Antibody substitutions against an RNase H type-1 domain-containing protein

The starting design is an antibody Fv set against an RNase H type-1 domain-containing protein from Spirodela intermedia, possibly one domain of a longer chain. Every structure and binding outcome here is computed, not measured.

Target: MDTTEAGQWKLNVDGASQGNPGSSGGGGILRDSTGCILFAFSNFYNIQTNTVAEAMAIRDGLFLCEEQNITNIVLESDSKVLVDMLRADSCPHWRLKNIWADIMRCRGRITTITHQFREGNQTADALAAHGVRSRRRTVFSFWQDMPLEARGAHRLERLGIPSLRIHRTPLPASPRQWRIAWRRSGVVTIGR

Starting design: VH: EVQLQQSGAELVRPGALVKLSCKASGFTLTDYYVHWVKQRPEQGLEWIGWIDVGDGDIIYDPRFRGKASITADTSSNTAYLQLSSLTSEDAAVYYCATESRYSESAMTYWGQGTTLTVSA VL: DIQMTQSPSSLFASLGGKVTITCKASQDVDGILAWFQHKPGKGPRLLIHYATNLQPGIPSRFSGSGSGRDYSFSISNLEPEDIATYYCLQHDERQTFGGGTKLEIK

Computed backbone of the complex, before any changes:
Amino acid sequence: MDTTEAGQWKLNVDGASQGNPGSSGGGGILRDSTGCILFAFSNFYNIQTNTVAEAMAIRDGLFLCEEQNITNIVLESDSKVLVDMLRADSCPHWRLKNIWADIMRCRGRITTITHQFREGNQTADALAAHGVRSRRRTVFSFWQDMPLEARGAHRLERLGIPSLRIHRTPLPASPRQWRIAWRRSGVVTIGR
Amino acid sequence: EVQLQQSGAELVRPGALVKLSCKASGFTLTDYYVHWVKQRPEQGLEWIGWIDVGDGDIIYDPRFRGKASITADTSSNTAYLQLSSLTSEDAAVYYCATESRYSESAMTYWGQGTTLTVSA
Amino acid sequence: DIQMTQSPSSLFASLGGKVTITCKASQDVDGILAWFQHKPGKGPRLLIHYATNLQPGIPSRFSGSGSGRDYSFSISNLEPEDIATYYCLQHDERQTFGGGTKLEIK
Repeated sequence: MDTTEAGQWKLNVDGASQGNPGSSGGGGILRDSTGCILFAFSNFYNIQTNTVAEAMAIRDGLFLCEEQNITNIVLESDSKVLVDMLRADSCPHWRLKNIWADIMRCRGRITTITHQFREGNQTADALAAHGVRSRRRTVFSFWQDMPLEARGAHRLERLGIPSLRIHRTPLPASPRQWRIAWRRSGVVTIGR
Repeated sequence: EVQLQQSGAELVRPGALVKLSCKASGFTLTDYYVHWVKQRPEQGLEWIGWIDVGDGDIIYDPRFRGKASITADTSSNTAYLQLSSLTSEDAAVYYCATESRYSESAMTYWGQGTTLTVSA
Repeated sequence: DIQMTQSPSSLFASLGGKVTITCKASQDVDGILAWFQHKPGKGPRLLIHYATNLQPGIPSRFSGSGSGRDYSFSISNLEPEDIATYYCLQHDERQTFGGGTKLEIK
């Protein structure tokens, strides 16, 4: 409520599965307080349950944050199960233990964990669906490179959330430097 | 080219100790659980336990606690099953099998089996 | 721990026919159940995982169903290569095989 922060980042993530278990993917988007993208991603997870796909999406978003040394993250997910687990710092599901361990390695980067209804997580949902359809891992550095459905959802989310700015002074995205570092890691931005 | 290659047949005396191996090629064991499964002649499959090669965590079926010891060597990409104080009840075919650490699945890749014979 | 009761222990069936094998768990296993085929001299072969999901390369004449504690496995249009022993497995953290079903074709 009384939080004033510079450099806060919002990470929205979602998993998708065609059946439970079924053909699965994940997606996410990292934006600054003005809604400008730093990165987005889309990934294919083979056959998973819904909960595992959602956990993999959280892990993958946090790994990208770790590679760019991003902290002060507001993590938003429409998975109540995973949000509750993260808030409790407890994972009761054996099938998640190793994904959970990877998430917990990045736990210190997260300052806030928020359950978001699907209507406020539509960009991540579109990216997850794209991961299922494309059957590929892709990292996007610019919103214009995202799939059509994700670009549309992103623009609507920016228009609908001027009052959701958390910091009074918008931080400019610094995409050039982290894009160079990202490319140095050996990940191709599209199709990888 | 994904394979699990198990060590060859063993003939051992009662009371001895034996170490069976399971070498992976075409993939890295640190992304997998390795399970061990026993089958005595004319009997069903019995699960012995697994090792999470990624973090070293190990679980045994209680019937094999004190009998079996599961280990892995990440540098050789090989898992091991050690059986101690051998008796005729230990004479069986032993299988290794892998399961992904990260996904809903089951024991998907299996070795060919190692026959253990125990004779006086 | 969870016990798996597999029935029947053996079967005789005709080529082209259909067989059904059942597994009953001592408690709810939430669909975390697999079916394996095992032939002498070879490692077991995963046919179905998570009760109903057919592995790539397995013919569609193999099927699985069930929920909770009660699971079924069927082979239709039996072929000679289906002679094997079949096992269910609950495959959560601790794994439990059913007793197996030996299938012979006459």

Heavy- and light-chain residues carry the prefixes H: and L:, and target residues carry none. Numbering runs sequentially along each chain.

The Fv sits against a helical stretch of the target. H:Tyr33, H:Trp50 and L:Glu93 pack on Trp94, while H:Asp52 and H:Asp55 form salt bridges with Lys97. H:Tyr33, H:Asp52 and H:Arg101 hydrogen-bond to Asn98, and L:Tyr50 and L:Asn53 rest on Pro21. Each step alters the reference, the best design so far.

Is predicted binding preserved, improved, or reduced following L:Tyr50Leu with L:Asp92Lys? Reduced. L:Tyr50 packs on Pro21 and Thr49, and L:Asp92 grazes Trp94 and Arg95, but the variant cannot be placed reliably. Losing the ring or bringing positive charge near Arg95 could be responsible. The starting design remains the reference.

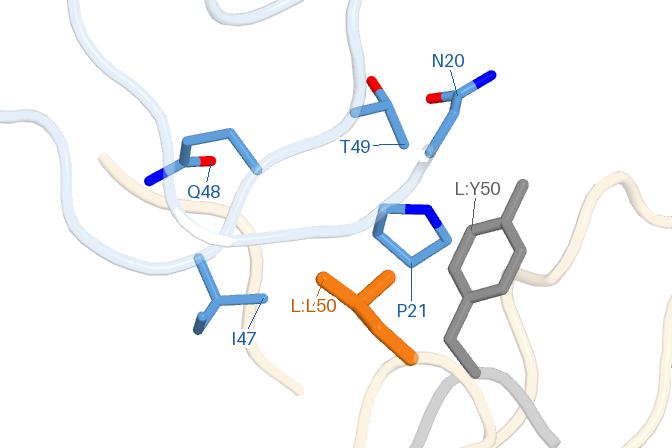
L:Tyr50Leu near Pro21, Ile47 and Thr49, with the old side chain gray, the new one orange and target residues blue. The close-ups each come from a single predicted structure, whose polar contacts are dashed; the text goes by what most predictions agree on, which may be fewer bonds.

In what direction, if any, would H:Glu104Pro with L:Asn53Tyr move predicted binding? Upward. In CDR-H3, the glutamate has a backbone hydrogen bond to Gln48 and packs on Thr49, Val52 and Arg95. The proline packs on Arg95 and bonds to it through the backbone. In CDR-L2, the larger tyrosine bonds to the Pro21 backbone and lies against Gly22 and Ile47. The pose shifts, adding contacts that include an H:Ser103 hydrogen bond to Gln48. Neither substitution can be credited alone, and both are carried forward.

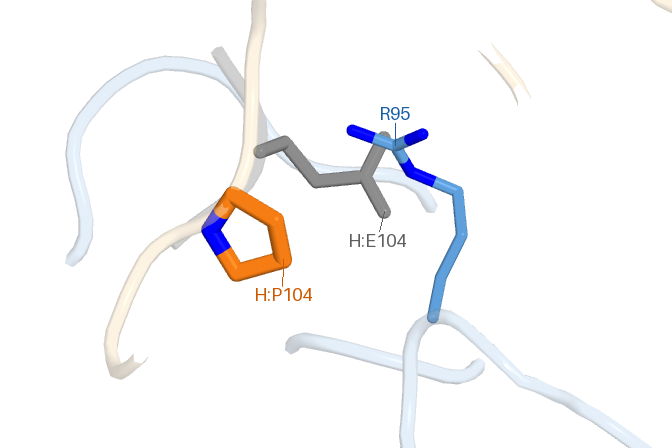
H:Glu104Pro beside Arg95, with the old binder laid onto the new pose.

Following H:Ser103Lys, how does the binder compare with the reference? It is predicted to bind worse. The serine's hydrogen bond to Gln48 gives way to glancing contacts with Phe44, Asn46, Gln48 and Met56, and H:Pro104 loses its bond to Arg95. A long, charged side chain seems to fit poorly here, so serine stays.

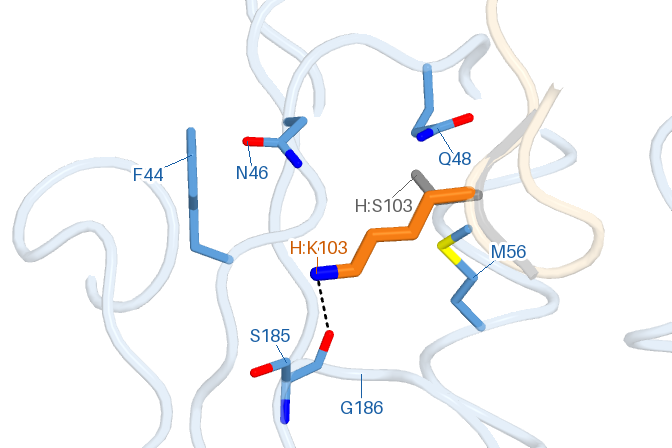
H:Ser103Lys near Phe44, Asn46, Gln48 and Met56, with the old binder laid onto the new pose.

Suppose H:Glu99Asn were introduced. What would happen to binding? It is predicted to improve greatly. This CDR-H3 glutamate forms a salt bridge with Arg95, whereas asparagine makes no lasting target contact. H:Tyr33 moves its hydrogen bond from Asn98 to Trp94, and H:Pro104 gains packing on Trp94, though H:Asp57 and H:Ser105 lose contacts. Better seating around Trp94 may outweigh the lost bridge, but the contacts do not settle this. The variant becomes the reference.

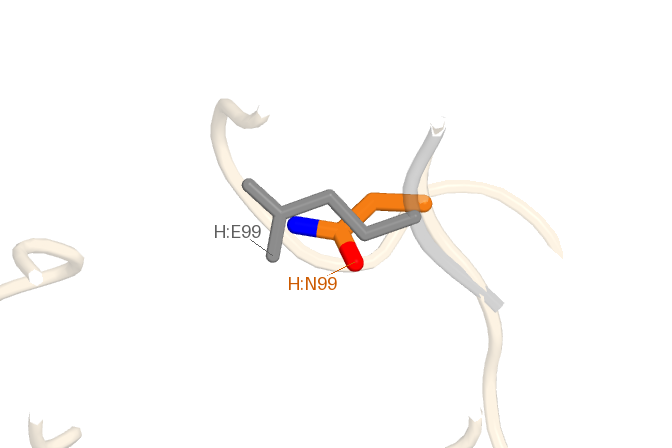
H:Glu99Asn, with the old binder laid onto the new pose and no target residue close enough to draw.

Is predicted binding preserved, improved, or reduced following H:Tyr102Asp? Reduced. The tyrosine packs on Asn98 and Arg184 and hydrogen-bonds to the latter. Aspartate forms a salt bridge with Arg59 but sits near the target's own Asp102, and L:His91 loses a backbone bond to Arg95. Repulsion and lost packing probably outweigh the bridge, and tyrosine is retained.

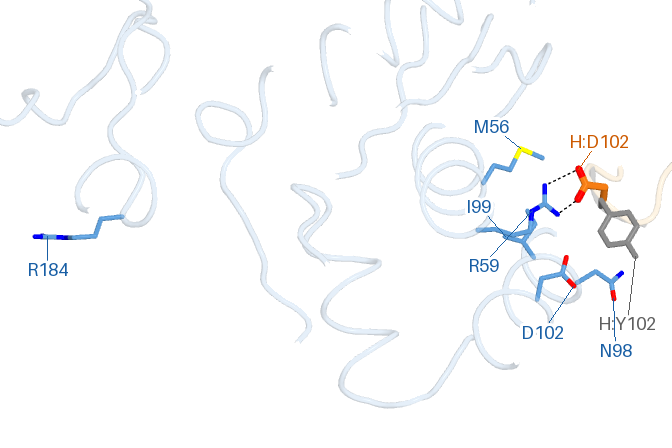
H:Tyr102Asp among the target's Arg59, Asn98, Asp102 and Arg184.

Which way, if any, would H:Tyr33Asp move predicted binding? Sharply downward. The CDR-H1 tyrosine packs on Trp94 and hydrogen-bonds to it, while the variant has no dependable pose. A short, charged side chain is presumably a poor partner for the broad indole ring. The reference stands.

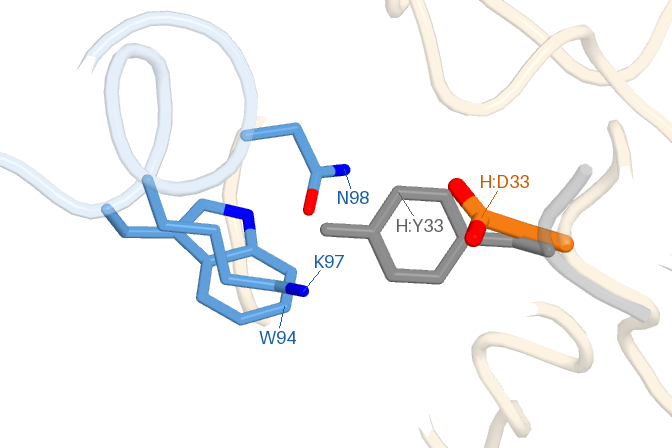
H:Tyr33Asp near Trp94, Lys97 and Asn98.

Following H:Pro104Phe, how does the binder compare with the reference? It is predicted to bind far worse. Phenylalanine still packs on Trp94 and Arg95, but the backbone bond to Arg95 disappears. So do the hydrogen bonds from H:Tyr33 to Trp94, H:Ser103 to Gln48 and L:Tyr50 to Arg95. New links from H:Tyr33 to Asn98 and L:Asp30 to Arg95 do not compensate. Proline, which may hold the loop in shape, stays.

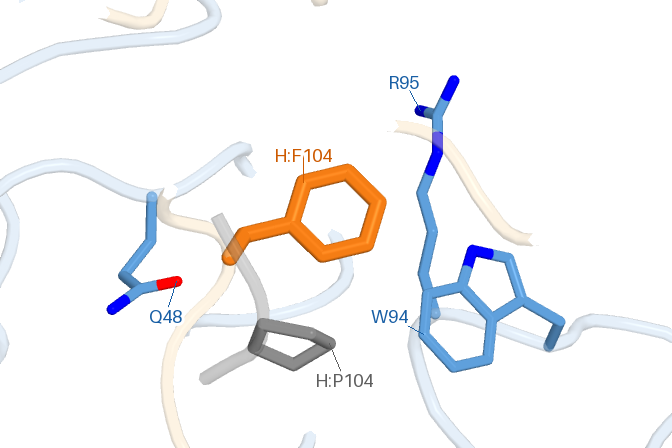
H:Pro104Phe beside Gln48, Trp94 and Arg95.

Suppose H:Arg101Lys were introduced. What would happen to binding? It is expected to weaken greatly. Despite lying near the like-charged Lys97, the arginine packs on Asn98 and bonds to it through side chain and backbone. With lysine, no reliable pose emerges. Charge alone seems insufficient without arginine's flat, hydrogen-bonding guanidinium group, and the substitution is dropped.

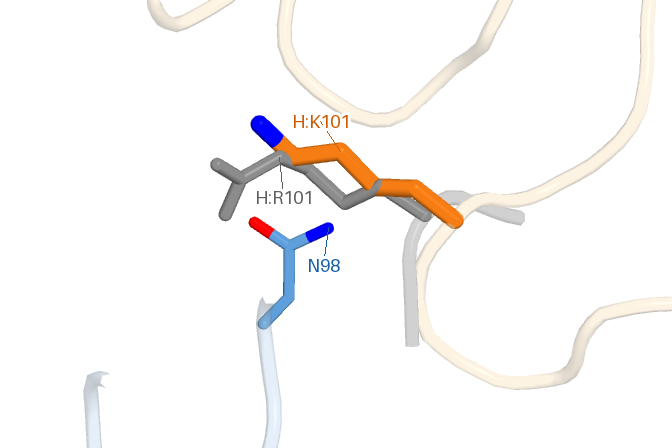
H:Arg101Lys beside Asn98.

Is predicted binding preserved, improved, or reduced following H:Tyr109Glu? Roughly preserved. The tyrosine only brushes Ile190, and glutamate has no persistent contact, so little appears to be at stake. Elsewhere, H:Asp31 gains a salt bridge with Arg183 while L:His49 leaves Ile47. The reference keeps its tyrosine.

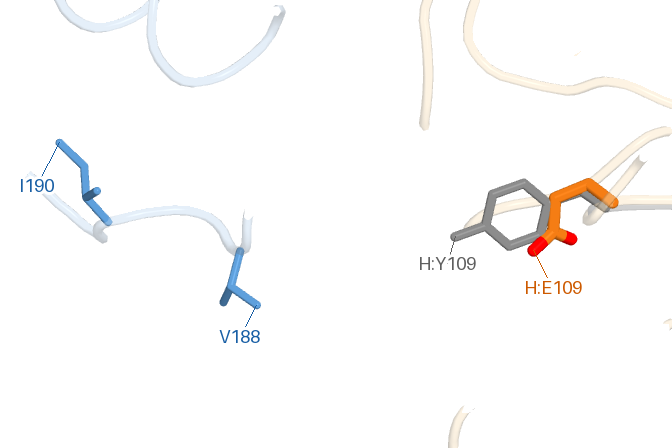
H:Tyr109Glu near Val188 and Ile190.

In what direction, if any, would H:Asp52Ile move predicted binding? Steeply downward. This CDR-H2 aspartate pairs with Lys97 and hydrogen-bonds to Asn98. Isoleucine's hydrocarbon side chain can do neither, which probably explains why the variant finds no trustworthy pose. Aspartate stays.

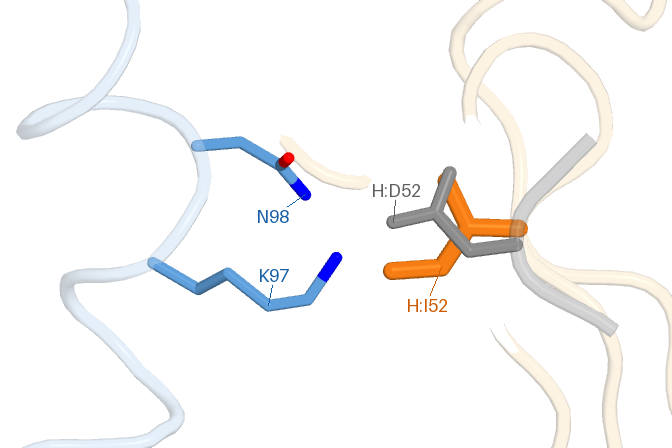
H:Asp52Ile near Lys97 and Asn98, with the variant laid onto the earlier design's pose.

Following H:Trp50Val with H:Arg101Asn, how does the binder compare with the reference? It is predicted to bind much worse. Valine scarcely reaches Trp94, where tryptophan packs. Asparagine keeps the backbone bond to Asn98 but loses arginine's side-chain bond and packing. H:Tyr102 gains contacts with the target's Ile99 and Asp102, to no net benefit. Either shortened side chain could be responsible, and neither is kept.

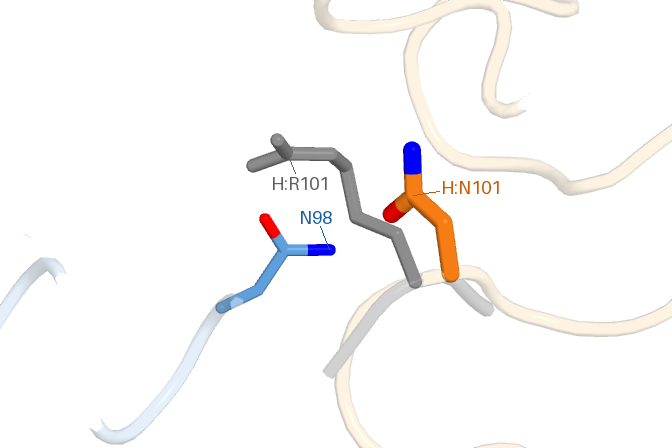
H:Arg101Asn beside Asn98.

Suppose H:Pro104Ser were introduced. What would happen to binding? It is predicted to fall steeply. Serine packs on Arg95 but loses the backbone bond and the Trp94 contact. H:Tyr33 again switches its hydrogen bond to Asn98, H:Ser103 lets go of Gln48, and L:His49 leaves Ile47. Since small and large replacements cause similar losses, proline's backbone constraint probably matters more than its size. Proline remains.

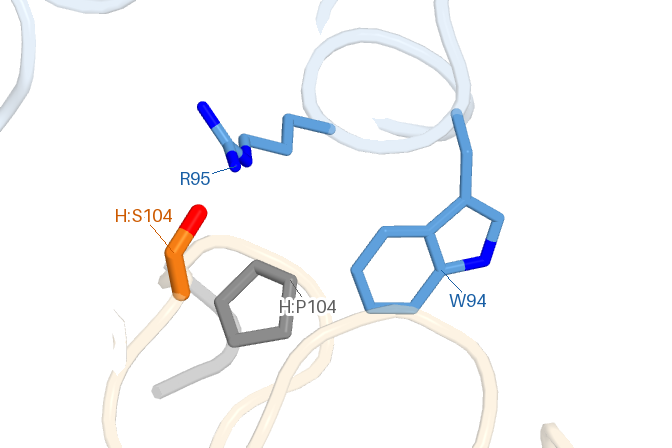
H:Pro104Ser beside Trp94 and Arg95.

Is predicted binding preserved, improved, or reduced following H:Tyr33Trp? Greatly reduced. Tryptophan still packs on Trp94 but lacks tyrosine's hydrogen bond. L:Asp92 loses its salt bridge with Arg95 and packs on Trp94, while H:Asp57 gains packing on Lys97. Taken with the aspartate result, this suggests the site needs tyrosine's particular ring and hydroxyl. The reference is unchanged.

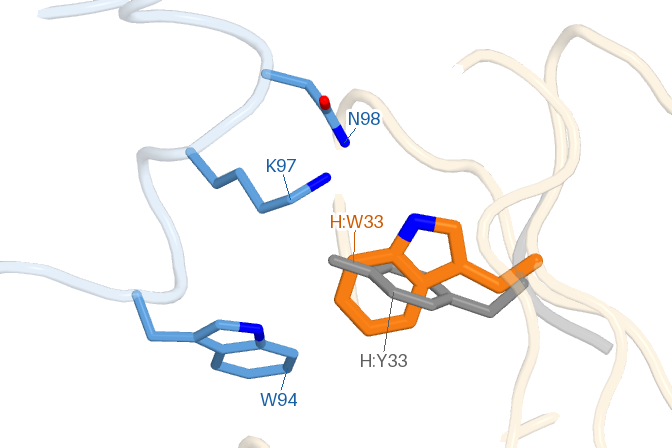
H:Tyr33Trp near Trp94, Lys97 and Asn98.

Which way, if any, would H:Thr108Glu move predicted binding? Upward. This CDR-H3 threonine has no steady contact, whereas the longer glutamate packs on Thr189. H:Phe27, H:Tyr32 and H:Tyr109 also gain packing on Ile190. With no new salt bridge, the benefit plausibly comes from engaging the target's C-terminal tail. The substitution joins the reference.

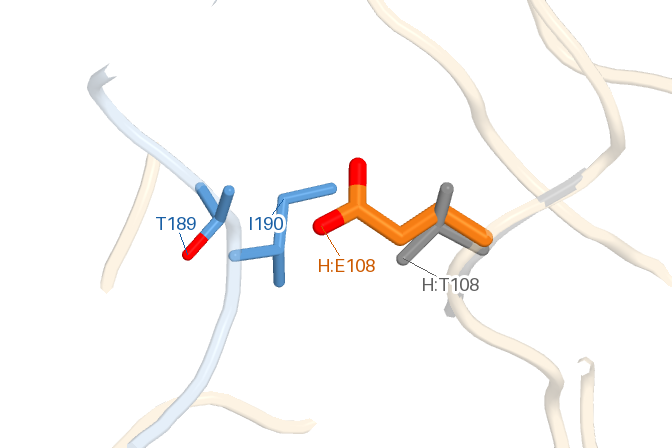
H:Thr108Glu beside Thr189 and Ile190.

Following H:Asp52His with H:Tyr102Trp, how does the binder compare with the reference? It is predicted to bind far worse. The aspartate engages Lys97 and Asn98, and the tyrosine Asn98 and Arg184, but the variant cannot be placed with confidence. Losing the negative charge would fit the isoleucine result, although tryptophan's bulk may also contribute. Neither is adopted.

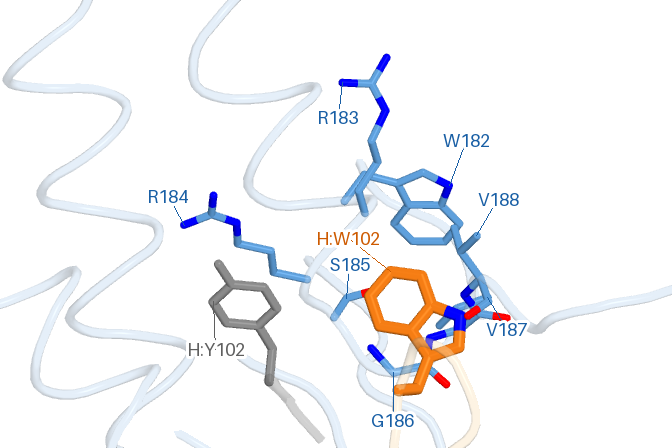
H:Tyr102Trp near the target stretch from Trp182 to Val188, with the variant laid onto the earlier design's pose.

The best design carries H:Glu99Asn, H:Glu104Pro, H:Thr108Glu and L:Asn53Tyr. It is predicted to bind far better than the starting design, with a confidently modelled interface.

Final design: VH: EVQLQQSGAELVRPGALVKLSCKASGFTLTDYYVHWVKQRPEQGLEWIGWIDVGDGDIIYDPRFRGKASITADTSSNTAYLQLSSLTSEDAAVYYCATNSRYSPSAMEYWGQGTTLTVSA VL: DIQMTQSPSSLFASLGGKVTITCKASQDVDGILAWFQHKPGKGPRLLIHYATYLQPGIPSRFSGSGSGRDYSFSISNLEPEDIATYYCLQHDERQTFGGGTKLEIK

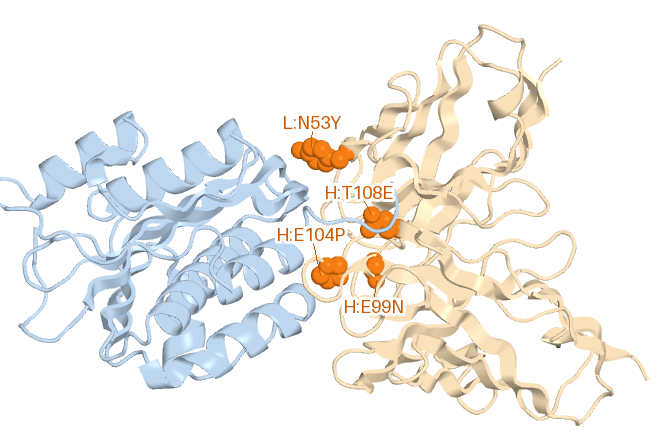
The final complex, with the target pale blue, the binder pale orange and side chains that differ from the start as orange spheres.

The predictions favor a binder centered on Trp94, Arg95, Lys97 and Asn98. Trp94 is best met by H:Tyr33 and H:Pro104, with the proline also holding Arg95 alongside L:Tyr50, L:His91 and L:Asp92. Lys97 suits the acidic cluster of H:Asp52, H:Asp55 and H:Asp57. Asn98 favors arginine at H:101 and tyrosine at H:102, which also reaches Arg184, while Gln48 suits a small hydroxyl at H:103. Neutral asparagine is preferred to glutamate at H:99. At the edges, light-chain tyrosines cover Pro21 and Ile47, glutamate at H:108 meets Thr189, and aromatic rings pack on Ile190.

The predictions argue against removing the charge at H:52, replacing proline at H:104, adding a long cation at H:103 or placing an acid near the target's Asp102. Even conservative swaps at H:33 and H:101 fare badly, and a salt bridge alone does not guarantee better predicted binding.